# Exploring a minibinder against Tad2, change by change

The starting design was a 91-residue helical minibinder, and the modelling could not place it on its target with any confidence. That target was a Thoeris anti-defense Tad2 family protein from Bacilli. All structures and binding outcomes here were computed, not measured.

Target sequence: MTFGKAFELIKGDGTLKMRLPFWHKNTYVNFAVDYFTSAYLVVHSDKGIVPWTPTYPEMFSDEWEVSQMEKD

Starting design: MSERIRRLLRDFYDFLYDNYPDFRKELEKTMREVKKIEDSHVAVDKLLQAAMAYAFNSGDKKKIKKINDKALDARIEFAEILKEEDDFLLN

The two are predicted to dock like this:
Amino acid sequence: MTFGKAFELIKGDGTLKMRLPFWHKNTYVNFAVDYFTSAYLVVHSDKGIVPWTPTYPEMFSDEWEVSQMEKD
Amino acid sequence: MSERIRRLLRDFYDFLYDNYPDFRKELEKTMREVKKIEDSHVAVDKLLQAAMAYAFNSGDKKKIKKINDKALDARIEFAEILKEEDDFLLN
């Protein structure tokens, strides 16, 4: 699916994550909201959990996948 | 921009330079511009954008995967450096 579709899904449901198929299997992006109503994306990986922004090739990709976040 | 961020940029540049000979001329041009940038977000973003554009324009899934994996490593390291630098501002 497109980036825009995936983004709307994860924004509307905090249990969802998005990722590209070629990412390492444990790497995904989900939605977060900071204290002052700012929304942002966070990438989770084996190396850490950090704020994330797409590059243009990622933003224009139509290979995004949305799934339920797994139990820890 | 801190020395840790300059090291991160150099390490990502070296990976690209060593592995993709056909990217070297554009990469050298990009890095000359990146070195002039004071804002670390702008500098890192510029190098990441160039690398990802090269990868996606190739149409090579293996190249896209390899460059994307290294780009994610760079994003994670960059955010870790910023978090440590911001801790003295927030704490």

Each candidate was built on the working design, the best one so far, and compared with it. Changes always refer to binder residues.

## K65Q and L72V

Introduced together into helix 4, K65Q and L72V improved predicted binding, and both entered the working design.

The binder now had a defined pose. Q65 lay against target loop residues F22 and H24, hydrogen bonding to H24 and the backbone of F22, while V72 grazed the target's V43 and S45. Glutamine's amide suits a loop with exposed polar groups, but the gain could not be assigned to either change alone.

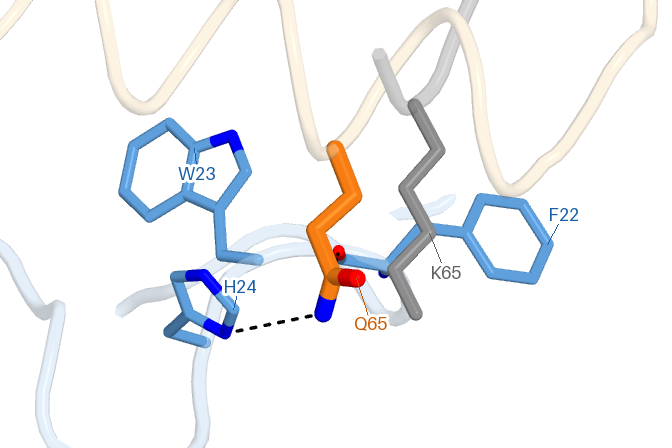
K65Q beside target F22, W23 and H24, with the old side chain gray, the new one orange and target residues blue. Throughout, dashed lines are the polar contacts of just the one model drawn; the text goes by what most predictions agree on, which may be fewer bonds.

## I76L

I76L, further along helix 4, strengthened predicted binding and was kept.

Isoleucine had rested against the target's K47, G48 and V50. Leucine held those contacts and also reached I49. It branches further from the backbone, which may have fitted it better to this stretch of strand.

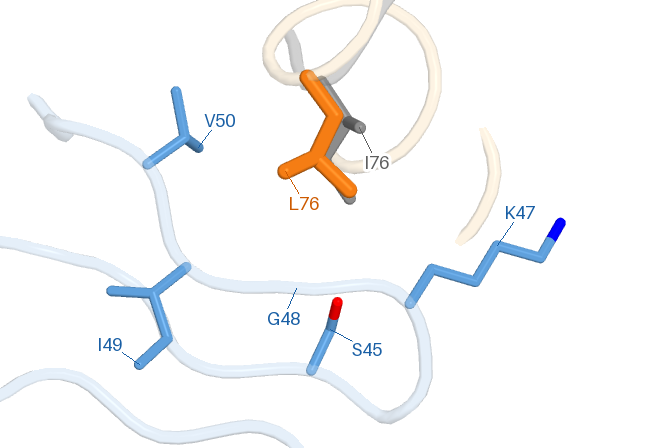
I76L with target K47, G48, I49 and V50.

## R75V

The complex bearing R75V, also in helix 4, was predicted to be far looser, so arginine stayed.

R75 had leaned on the target's W52 and hydrogen bonded to the backbone of T53. Valine is short and has no side-chain donor, so it could probably do neither job. The binder no longer had a reliable placement.

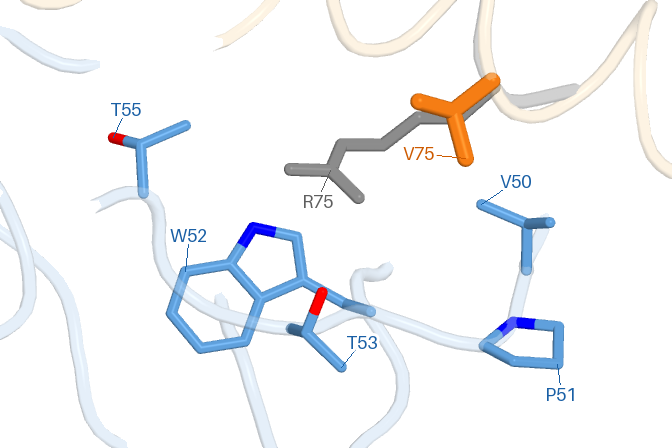
R75V, laid onto the earlier design's pose, near target W52 and T53.

## I64M

I64M in helix 4 outperformed the working design by a wide margin in the predictions and was carried forward.

Isoleucine had made no lasting target contact, whereas the longer, flexible methionine reached the target's F22. Binder residues M52, F56 and N68 also came to touch that ring, although F56 left target L20 and binder K61 eased away from F22. The gain plausibly came from enclosing an aromatic side chain in a largely hydrophobic pocket.

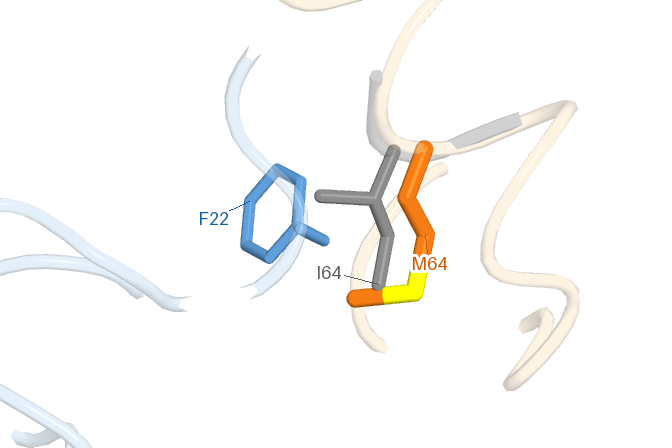
I64M next to target F22.

## L48D and Q65A

The variant with L48D in helix 3 and Q65A in helix 4 was predicted to perform far worse, and both changes were dropped.

Position 48 only brushed the target's T55, before and after. Q65 had hydrogen bonded to the backbone of target F22 and nestled against W23 and H24, while alanine merely grazed F22. Binder M52 and N68 lost F22 too. The weakened loop contacts were one likely cause, but a charge replacing a hydrophobic leucine could also have disturbed the binder.

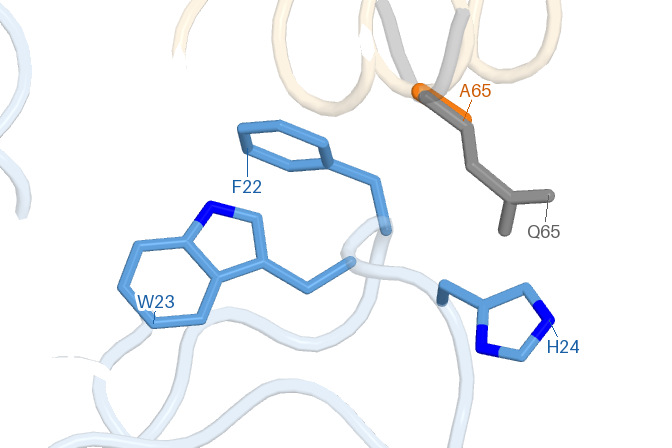
Q65A with target F22, W23 and H24.

## Q49N

The Q49N variant performed on par with the working design in the modelling and was not adopted.

From helix 3, glutamine had touched the target's T55 and Y56 and hydrogen bonded to the Y56 backbone. The shorter asparagine gave up the packing with Y56 but kept the rest, suggesting that either amide could serve.

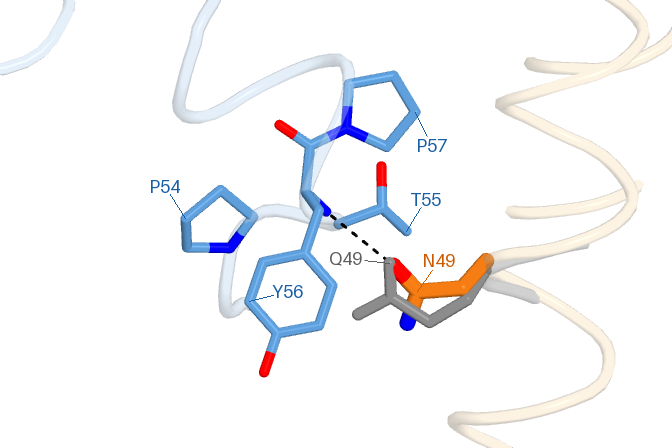
Q49N beside target T55 and Y56.

## A53G

Introducing A53G into helix 3 had essentially no effect on predicted binding, and alanine remained.

Both residues made only glancing contact with the target's P57, so the alanine methyl group apparently contributed little.

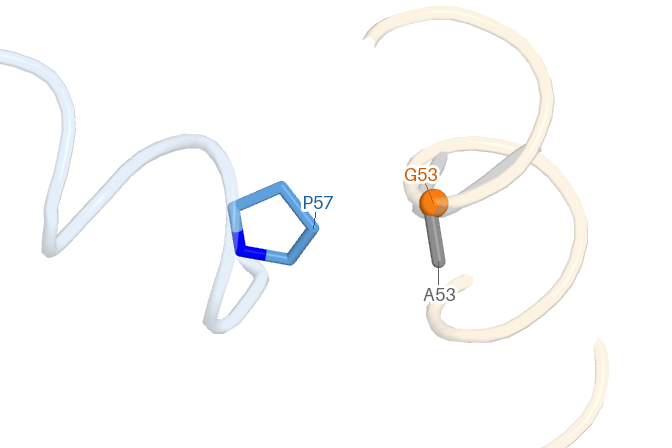
A53G near target P57.

## Q49N and E77S

Pairing Q49N with E77S left predicted binding about as it was, and neither was kept.

N49 again held the target's T55 and the hydrogen bond to Y56. Position 77, in helix 4, had no consistent target contact as glutamate or serine. Binder F56 picked up target S61 without evident benefit.

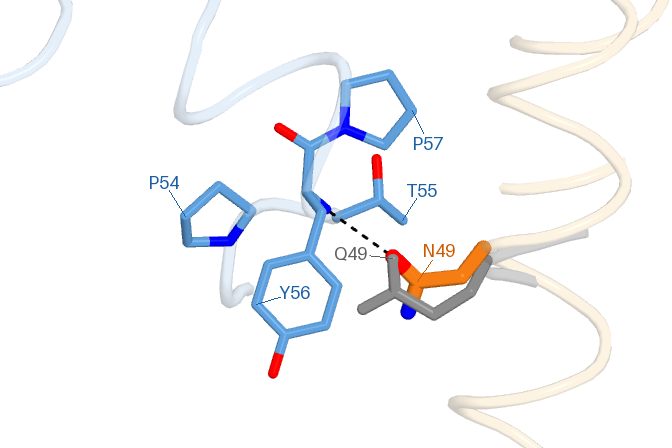
Q49N with target P54, T55, Y56 and P57.

## Q49N and K61R

With Q49N and K61R, the modelled complex was likely no different in strength, so the working design stood.

N49 behaved as before, and binder F56 again reached target S61. In helix 4, K61 had skimmed the target's F22 and E63, and arginine formed a salt bridge with E63. Exposed ion pairs compete with water, which might explain the lack of a gain.

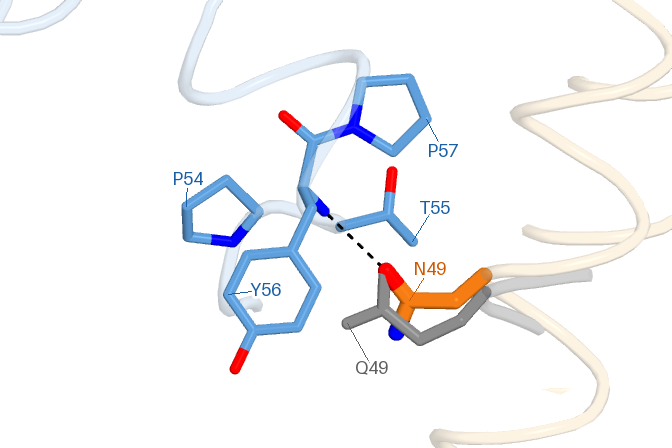
Q49N near target T55, Y56 and P57.

## T30V and Q49N

T30V with Q49N roughly matched the working design in predicted binding and was set aside.

Position 30, in helix 2, did not engage the target with either threonine or the similarly sized valine. N49 preserved the hydrogen bond to the target's Y56 backbone, and binder F56 once more touched target S61.

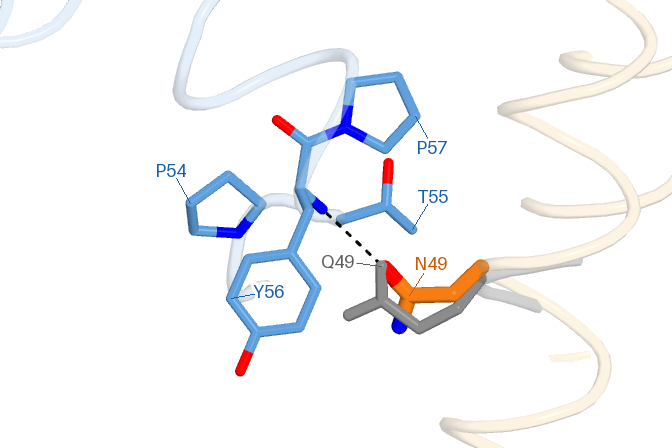
Q49N alongside target T55 and Y56.

## N57K and K61R

The candidate carrying N57K and K61R was predicted to perform about as well as the working design, which stayed unchanged.

Position 57, in helix 3, made no lasting target contact with either residue. This time R61 only brushed the target's P21 and F22, so its earlier salt bridge with E63 did not look dependable.

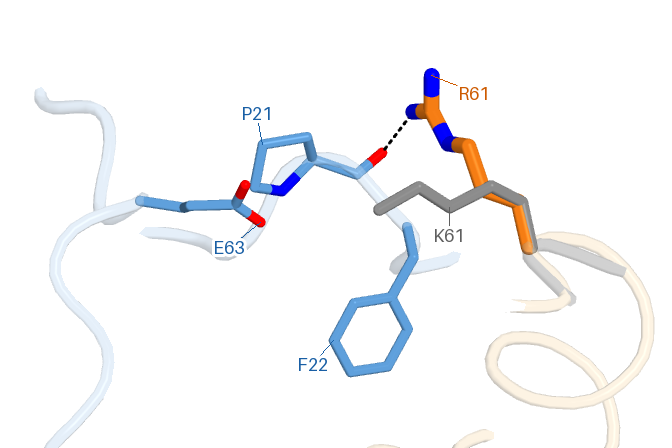
K61R with target P21, F22 and E63.

## V72S

The V72S variant performed far worse in the predictions and was discarded.

In helix 4, valine had sat against V43 on a target strand. Serine lost that contact, and binder L76 slipped off target G48. A small polar side chain probably left this hydrophobic spot uncovered and loosened the neighboring packing.

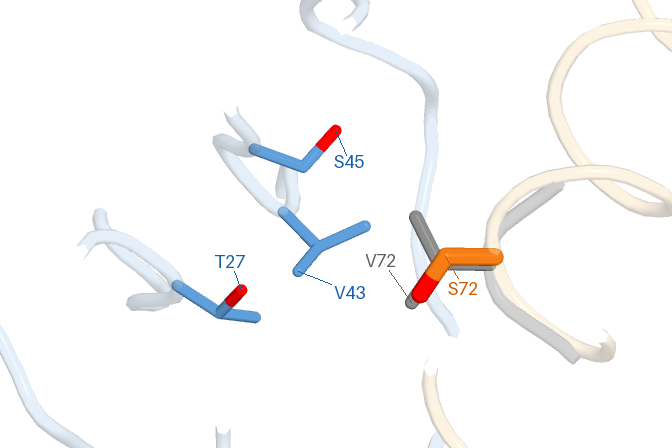
V72S near target T27, V43 and S45.

## M52H and R75Y

Together, M52H in helix 3 and R75Y in helix 4 severely impaired predicted binding, and neither was retained.

M52 had lain against the target's F22, T55 and E58, while R75 had engaged W52 and the T53 backbone. With rigid rings replacing both flexible side chains, the binder's position became uncertain. Either change, or both, could have been responsible.

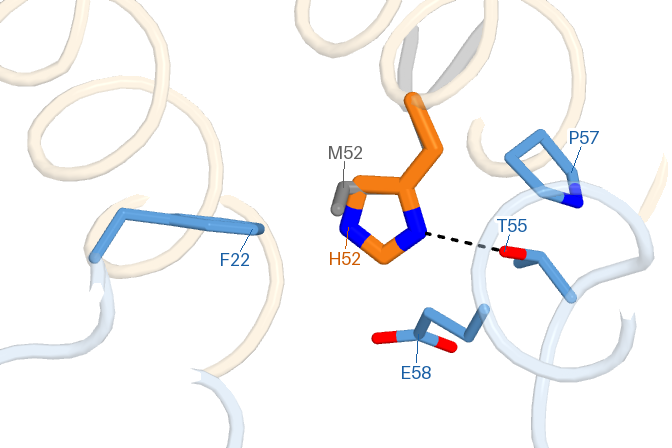
M52H among target F22, T55, P57 and E58.

## A79L

A79L in helix 4 weakened predicted binding, so alanine was kept.

Alanine had just grazed the target's V50. Leucine made fuller contact, and binder R75 also reached V50, but binder M52 lost target F22. The extra bulk may have shifted the binder, trading a valuable contact for lesser ones.

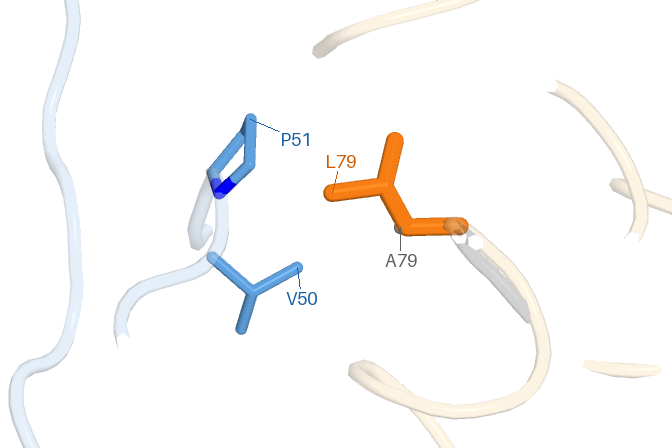
A79L beside target V50 and P51.

## M31F

The complex with M31F was predicted to be about as tight as before, and the change was not taken up.

Neither methionine nor phenylalanine at this helix 2 position touched the target consistently, so the ring added nothing to the interface.

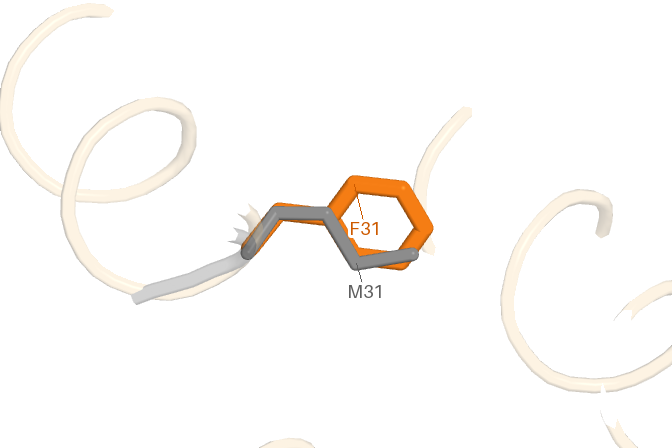
M31F, with no target residue close enough to be drawn.

## M52R

M52R in helix 3 fell far short of the working design in predicted binding and was rejected.

Methionine had fitted among the target's F22, T55 and E58. Arginine might have been expected to pair with E58, yet the binder could no longer be placed reliably. A bulky charged group probably suited the space beside F22 poorly, consistent with the earlier candidate that put a polar histidine there.

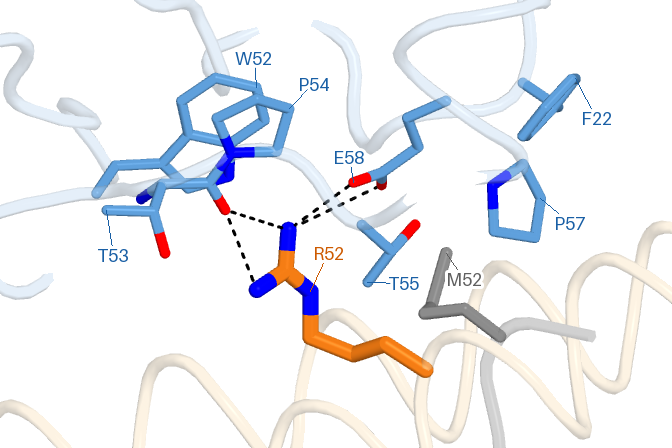
M52R with target F22, T55 and E58.

## Q65N

The Q65N variant was predicted to perform worse than the working design, and glutamine stayed in helix 4.

Asparagine kept the hydrogen bond to the target's F22 backbone and the contact with H24, to which it also hydrogen bonded. However, it lost target W23, and binder M52 lost F22. Glutamine's extra reach seemed to matter, which would also fit the candidate with alanine here.

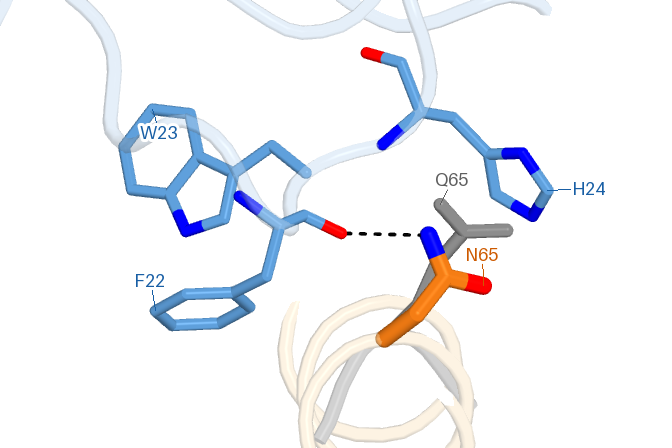
Q65N against target F22, W23 and H24.

## The resulting design

The best design carried I64M, K65Q, L72V and I76L, all in helix 4. Its predicted binding was far better than that of the start, and its interface was modelled with confidence.

Final design: MSERIRRLLRDFYDFLYDNYPDFRKELEKTMREVKKIEDSHVAVDKLLQAAMAYAFNSGDKKKMQKINDKAVDARLEFAEILKEEDDFLLN

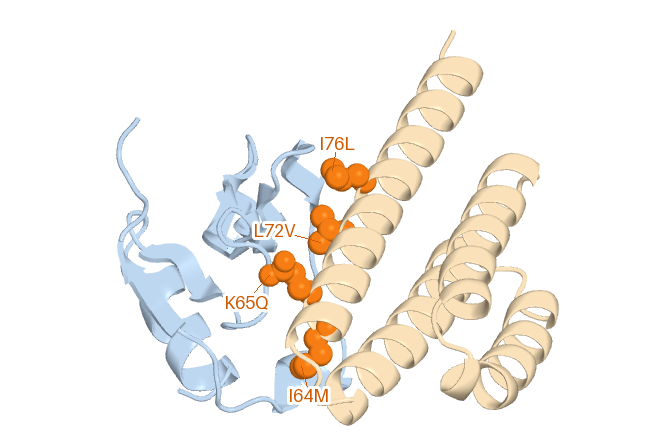
The final complex, with the target pale blue, the binder pale orange and side chains that differ from the start as orange spheres.

## What this target wants from a binder

The predictions favor a hydrophobic pocket around the target's F22, formed by binder M52, F56 and M64. Beside it, they favor amides that both contact and hydrogen bond to the target's F22–H24 loop: glutamine at binder position 65 and N68, which engaged W23 but was never varied.

Along the target's strands, they favor valine at binder position 72 against V43 and leucine at 76 across K47 to V50. Binder R75 supplied a long side chain for target W52 and a donor for the T53 backbone. Binder D73, also never varied, formed a salt bridge with target K47. At binder position 49, either glutamine or asparagine could reach the target's Y56 backbone.

The modelling argues against charge at binder position 52, a small polar residue at 72, shorter side chains at 65 or 75, and added bulk at 79. Changes at positions that stayed clear of the target made little predicted difference, and new contacts did not pay off when packing around target F22 was lost.